The target is the aerobactin siderophore biosynthesis IucA/IucC-like C-terminal domain-containing protein from Bacillales.

Target sequence: MLSTFTPNEMSVLEEKYRLTYKTGTSDLSSQVSLLLNEDKLHLYLTEVKTKTKAANLSVAASLFVKRYSFAVLVALYSMSVMNKRMDFSADNLSIQTFDESDTIWLPSIKFERLHLSPALETDRLNWRREVLTEIFSNHIDVLFSYLTKVSKLSKRIMWENLYTYIVWMYSNLLADNHYVDQHHIIIDDFDWMTSIGKGDVFGEYIENPFLHFRSSIDSISILDGTPHKRITCCLSYLTESKGSFCKNCPIERKRRKE

Starting nanobody, numbered sequentially along the chain: QVQLQESGGGLVQTGGSLRLSCKASGRTGGVWMMAWSRQAPGKQREFVASINVNYGDTYYSGSVKGRFTVSRDNAKETVYLQMNDLKPEDSAVYYCAASNDIDAGSLLERYDYWGRGTQVTVSS

The two are predicted to dock like this:
């Protein structure tokens, strides 16, 4: 028997992690399965570029990955906080844009089917591997491959964009005593996903793509809320609304000594 | 649980400069975005500038871009608004705001904490 989110869980996911059950009214709303097509993705990113006045398609793609990261966050919240798996297939996911602002594009994520499958009592470790494989290897890496083909944006930038949001959510969860009973699972899931899990969970990788971001910079501690220090530039400074490098941009960090 | 206090407002001649400060206190560890807005008499509050206090991403309204600069100190507890080439249209009460939302950007409705404001008056 499949289950659904409680009203409290829906409220958190809608308010903090951009989940929606509503259909957007903008041309920047699309089912994700339709974007797994080079021509359609190119048209979509061209509209993102226009809306955000991004300098080129690589900048638009970088921003798209930041916005789409919330889809991953919803599924990870369900896994770590609720011990439940979401259907992360491309035909179950859509991006919903509401024309709420002329200055910033902040879409919501819709799951067409909100059916949750509980973890197997006898083997949560294998269940977690399967959940993460569905999210990353079977969905996110496929989408990243299309984004690279269309925009020429490096997958390394895309994985680091996503990593930034994962750190943000897991840090929030550990700072909130509401989740104190789940803190040990939250920490274990974060550590497994970002270091222990092998490359094949994420796609055709020899090494876990998140591991490079952990081991090549200062230790990241989600326990004290320390934000991720980026190795790659996210290109956000090349949109109309931004006039400076991000704090963790490698160029800016080197220029700003303590 | 986050308290914001603006300072640095005052009277300045057209073409002059001012620097506003906003100190955050309380449970500031969860603050990701800080913003400046302004409201002139008889007008609606409008977005001016914002900064992600952890990653340094900045946003500016079209009316101030190129003249105003938002920045933060290394402690992440104070943000500044450097206002150059001031015009009479910039006269307003300037408010500081803060949010836990990593992507609040220029969307003032996503800011949960607000300061009391500081007056900026630009004379001809």

All structures and effects here are computed, not measured, and each outcome comes from comparing predicted interfaces.

## Step 1: L107Y

Problem: Binder L107, in CDR3, only grazes target L106. How does L107Y compare with the parent, meaning the best design so far?

Solution: It ranks far worse and is dropped. The tyrosine packs against target L106, and binder K65 gains contact with target E240. These gains do not explain the result, though the ring may be too bulky here.

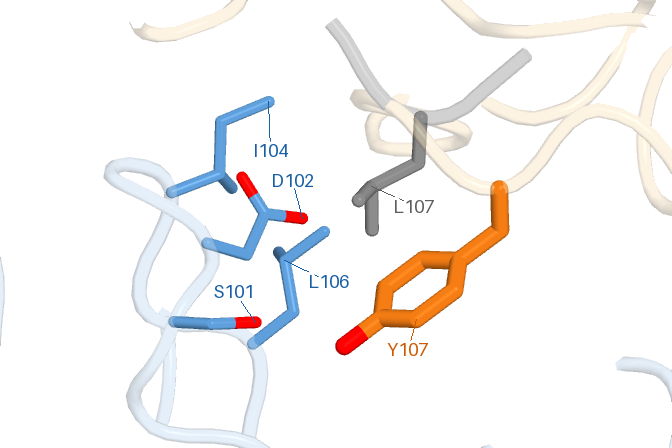
L107Y beside target S101, D102, I104 and L106, with the old side chain gray, the new one orange and target residues blue. Each close-up shows one of several predicted models, with close polar atoms joined by dashes; the description keeps to bonds found in a majority of the models.

## Step 2: M33F

Problem: Binder M33, in CDR1, has no stable contact with the target. What does M33F do?

Solution: The mutant is a better predicted binder and becomes the parent. Phenylalanine makes no lasting target contact either, so any benefit is probably indirect, perhaps through support of the binding loops.

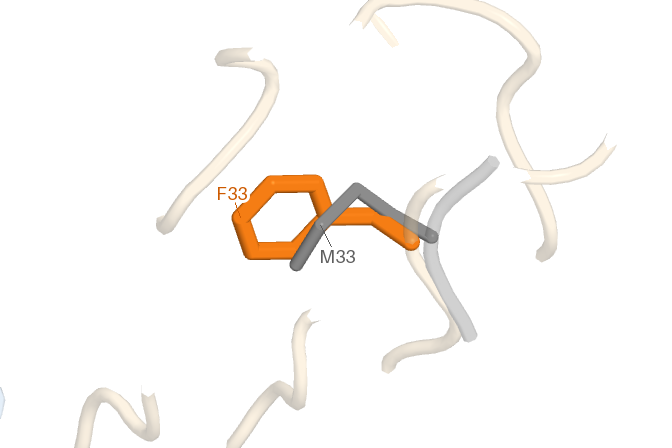
M33F, with no target residue near enough to be drawn.

## Step 3: E109R

Problem: Binder E109, in CDR3, makes no consistent target contact. What follows from reversing its charge with E109R?

Solution: The mutation is predicted to be beneficial and is carried forward. R109 forms a salt bridge with target D102, and binder D103 gains one with target R18. Binder D57 and K65 lose their salt bridges to target K66 and E240. A positive charge likely suits this acidic stretch of target loop better than a negative one.

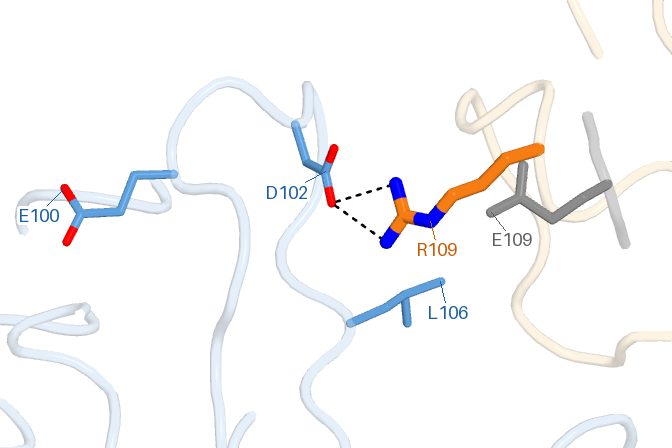
E109R with target E100, D102 and L106.

## Step 4: D57G

Problem: In the current parent, CDR2 residue D57 packs against target K242 and C246 and forms a salt bridge with K242. How does D57G fare?

Solution: It ranks worse, so D57 stays. Glycine keeps none of these contacts, and binder D103 stops packing against target R18. Lost side-chain contact and a floppier loop are both plausible costs.

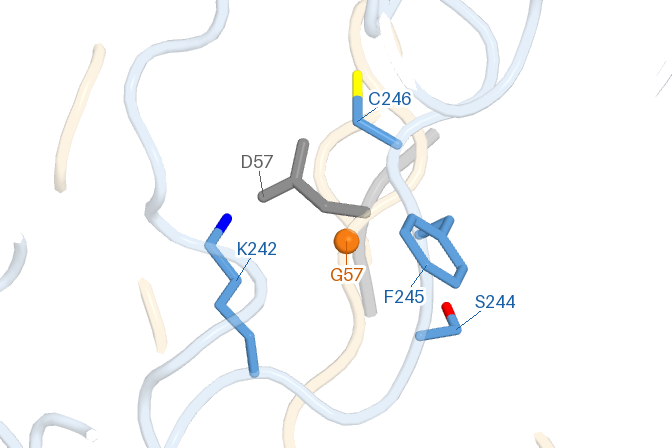
D57G with target K242, S244, F245 and C246.

## Step 5: D103T

Problem: Binder D103, in CDR3, forms salt bridges with target R18 and R67, hydrogen-bonds to Y165, and packs against R18, L106 and Y165. What is the effect of D103T?

Solution: The mutant is a much poorer predicted binder and is set aside. It cannot be placed on the target with confidence, so its contacts are unknown. Removing a negative charge from between two arginines is the likely cause.

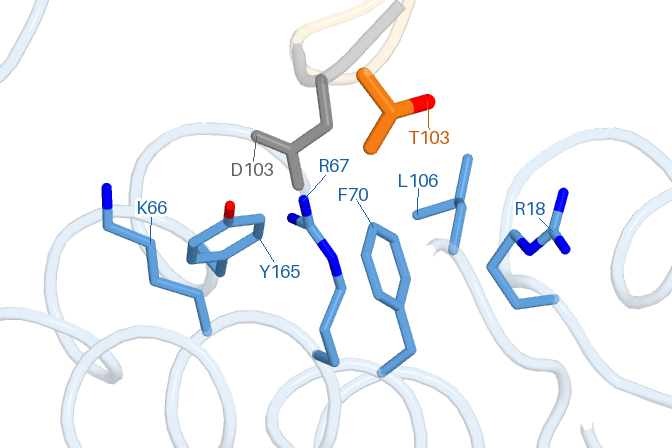
D103T with target R18, K66, R67, F70, L106 and Y165.

## Step 6: D57F

Problem: Binder D57 still lies against target C246 and pairs with K242. What happens when D57F puts an aromatic ring there?

Solution: This is predicted to be deleterious, and the parent stands. F57 packs against target S236 and C246, but the salt bridge goes, as does packing of binder Y55 on target N248 and binder D103 on target R18. A large nonpolar ring seems a poor match for this largely polar loop.

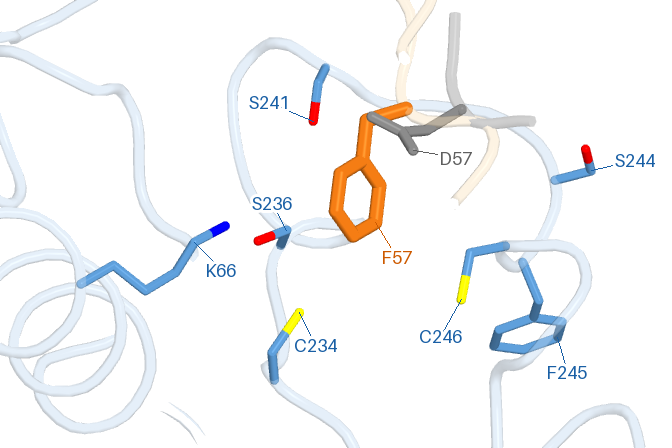
D57F with target K66, C234, S236, S241, S244, F245 and C246.

## Step 7: R110Y

Problem: Binder R110, in CDR3, sits close to another positive charge, target R18. How does R110Y rank?

Solution: It ranks better and is the new parent. Y110 packs against target L106, and binder Y55 gains a hydrogen bond to target N248, although binder D103 loses its contacts with target R18. Trading charge repulsion for hydrophobic contact probably accounts for the gain.

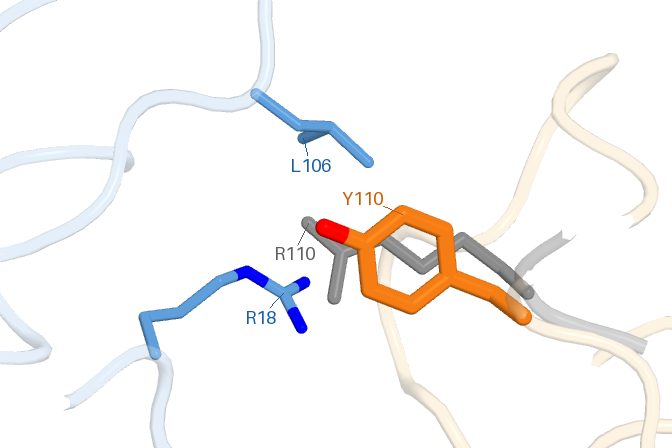
R110Y with target R18 and L106.

## Step 8: A104W

Problem: Binder A104, in CDR3, lightly brushes target I104 and L106. What does the much larger side chain of A104W do?

Solution: The mutation is predicted to be strongly deleterious and is not kept. W104 packs against target R18 and L106, but binder Y55, Y59 and S106 lose contacts with target N248, I104 and T103, respectively. Despite a few new contacts elsewhere, the indole appears to crowd its neighbors out of position.

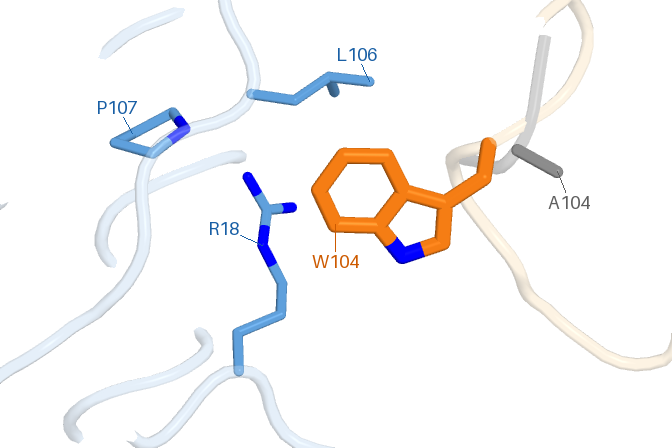
A104W with target R18, L106 and P107.

## Step 9: D103S

Problem: Binder D103 now forms a salt bridge with target R67, and both hydrogen-bonds to and packs against target Y165. How does D103S compare?

Solution: It ranks far worse, and aspartate remains. Serine packs against target L106 but engages neither R67 nor Y165. New hydrogen bonds elsewhere, including binder Y110 to target R18, do not compensate. As with threonine, a hydroxyl seems unable to replace the carboxylate.

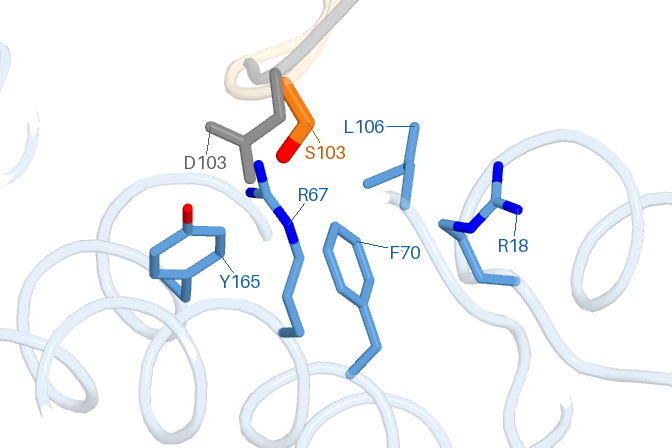
D103S with target R18, R67, F70, L106 and Y165.

## Step 10: R109S

Problem: Binder R109 makes a salt bridge with target D102. What is the outcome of R109S?

Solution: The serine variant is a poorer predicted binder and is discarded. S109 has no stable target contact, and binder Y55 loses contacts with target C246 and N248. Serine probably lacks both the reach and the charge to engage target D102.

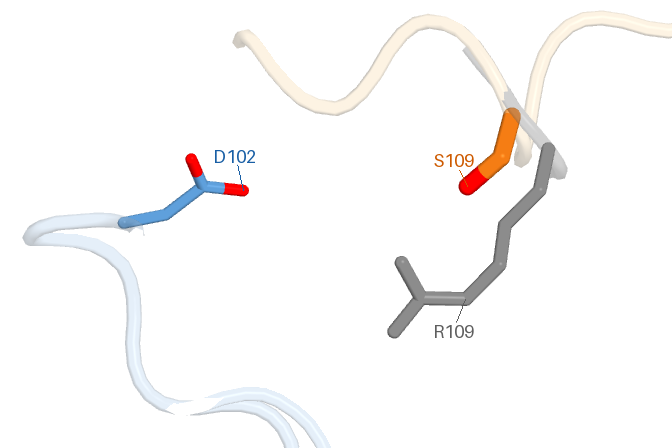
R109S with target D102.

## Step 11: D57T

Problem: In this parent, binder D57 packs against target C246, with no salt bridge. What does D57T change?

Solution: It is predicted to be neutral, and the parent is retained. T57 just brushes target S241. Binder S106 and Y110 gain contacts with target S101 and R18, while binder L107 and R109 lose theirs with target D102, so gains and losses may cancel. Given the glycine and phenylalanine results in an earlier parent, a small polar side chain seems adequate here, charged or not.

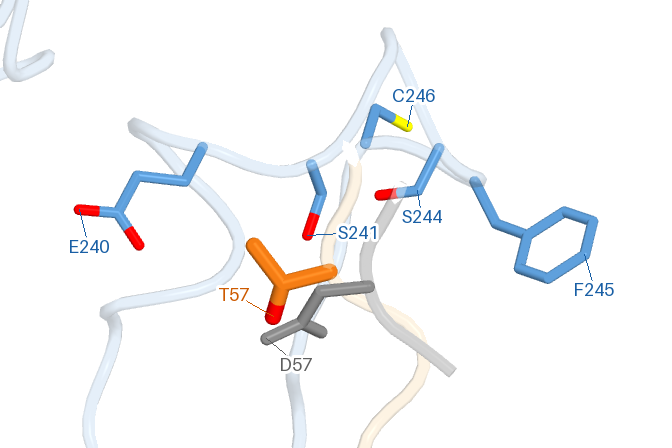
D57T with target E240, S241, S244, F245 and C246.

## Step 12: Y110F

Problem: Binder Y110 rests against target L106. How does removing its hydroxyl with Y110F affect the design?

Solution: The two rank about the same, so tyrosine stays. F110 keeps the contact with target L106, which suggests that the ring matters more than the hydroxyl. New contacts from binder residues 57 to 59 to target K242 and G243 bring no clear advantage.

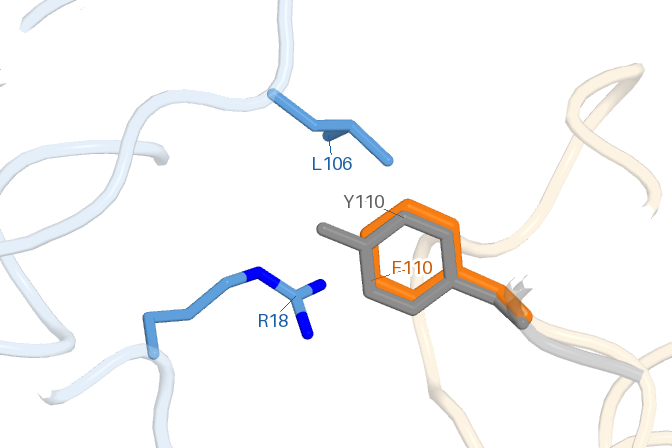
Y110F with target R18 and L106.

## Step 13: D101N

Problem: Binder D101, in CDR3, forms a salt bridge with target R18. What comes of D101N, which keeps the shape and removes the charge?

Solution: The mutant is a far poorer predicted binder and is dropped. N101 only skims target W168, and binder R109 now lies near the like charge of target R18. Binder Y55 and D57 also lose contacts with target N248 and C246. The aspartate probably both holds target R18 and offsets the positive charge nearby.

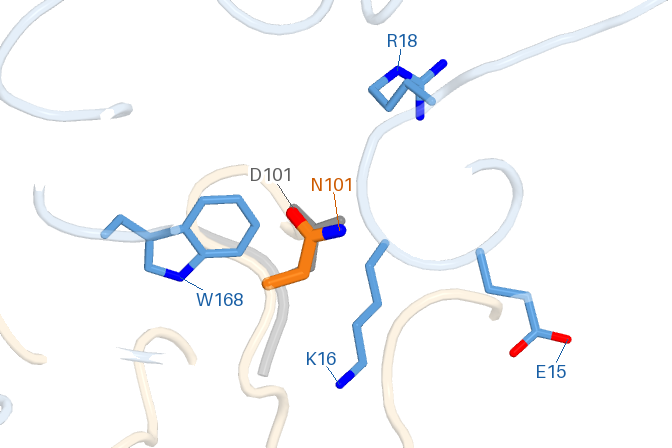
D101N with target E15, K16, R18 and W168.

## Step 14: I102W

Problem: Binder I102, in CDR3, packs against two aromatic helix residues, target Y165 and W168. How does I102W fare?

Solution: It ranks far worse, leaving the parent in place. No reliable binding pose emerges, so the explanation is tentative: a site that accommodates isoleucine may have no room for tryptophan.

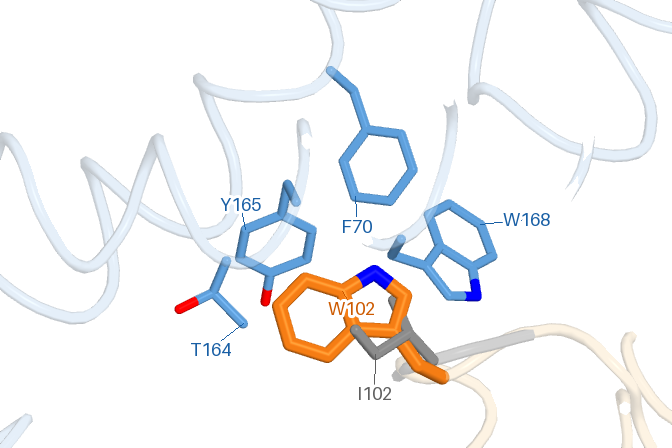
I102W laid onto the parent's pose, with target F70, T164, Y165 and W168.

## Step 15: R109Y

Problem: Binder R109 pairs with the negative charge of target D102. What happens with R109Y?

Solution: The change is predicted to be strongly deleterious, and arginine is kept. Y109 makes only glancing contact with target E15, and the binder shifts on the target, losing hydrogen bonds from its Y55 and S106 to target N248 and T103. Like glutamate and serine, tyrosine offers no positive charge, and its rigid ring may add a steric cost.

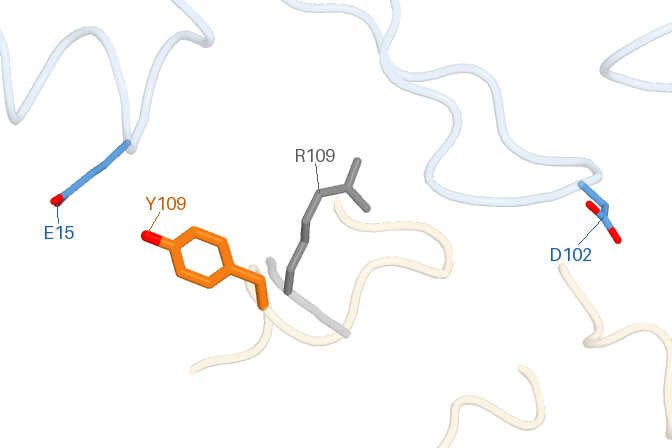
R109Y with target E15 and D102.

## Step 16: D103M

Problem: Binder D103 engages target R67 through charge, and target Y165 through a hydrogen bond and packing. What does the hydrophobic side chain of D103M do?

Solution: It makes a much poorer predicted binder and is not adopted. M103 packs against target R67, F70 and Y165, but the polar bonds vanish and the pose moves, costing CDR2 contacts with target C246 and N248. Every replacement tried here removes the negative charge, which packing apparently cannot make up for.

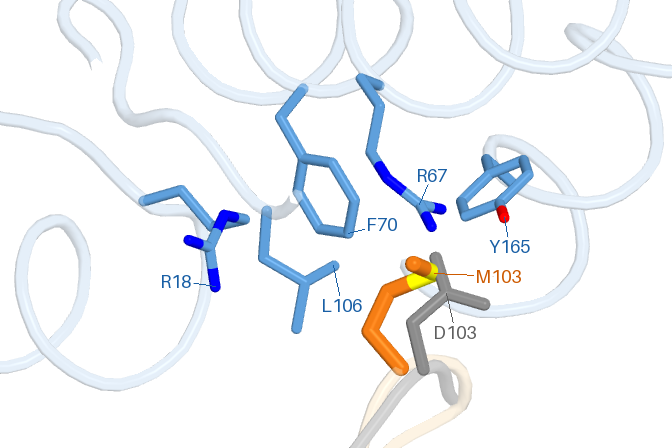
D103M with target R18, R67, F70, L106 and Y165.

## Step 17: R27P

Problem: Binder R27, in CDR1, hydrogen-bonds to the backbone of target A175. What is the effect of R27P?

Solution: It is predicted to be neutral, so the parent is unchanged. Proline makes no lasting target contact, which suggests that the hydrogen bond contributes little.

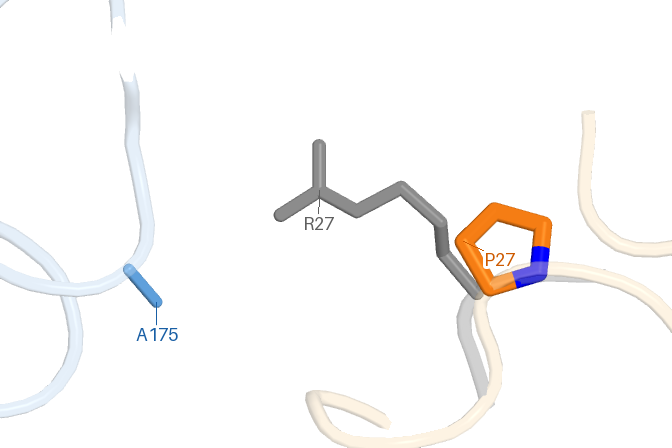
R27P with target A175.

## What the predictions favor

The best design carries M33F, E109R and R110Y. It ranks far better than the start, and its interface is predicted with confidence.

Final sequence: QVQLQESGGGLVQTGGSLRLSCKASGRTGGVWFMAWSRQAPGKQREFVASINVNYGDTYYSGSVKGRFTVSRDNAKETVYLQMNDLKPEDSAVYYCAASNDIDAGSLLRYYDYWGRGTQVTVSS

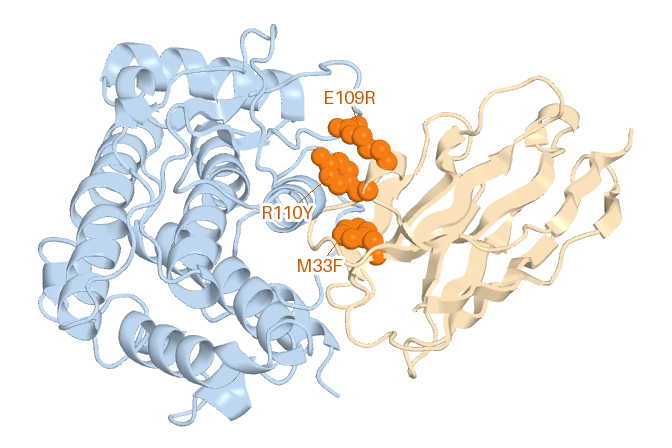
The whole final complex, with the target pale blue, the binder pale orange and side chains that differ from the start as orange spheres.

The predictions favor a CDR3 whose charges complement the target: aspartate at binder 101 for target R18, aspartate at 103 for target R67 and Y165, and arginine at 109 for target D102. At binder 110, an uncharged aromatic ring suits target L106, with tyrosine and phenylalanine ranking alike.

Modestly sized nonpolar residues are favored between these charges: binder I102 against target Y165 and W168, a small A104, and L107 against target D102, I104 and L106. Phenylalanine is preferred to methionine at binder 33, and a small polar residue suffices at 57. Binder W32, N54 and Y55 gather around target P227, while binder Y59 and S106 meet target I104 and T103, but mutation has not tested their importance.

The changes to avoid are loss of charge at binder 101, 103 or 109, arginine at 110, glycine at 57, and bulky aromatics at 57, 102, 104, 107 or 109. On this target, added packing does not by itself make a better predicted binder.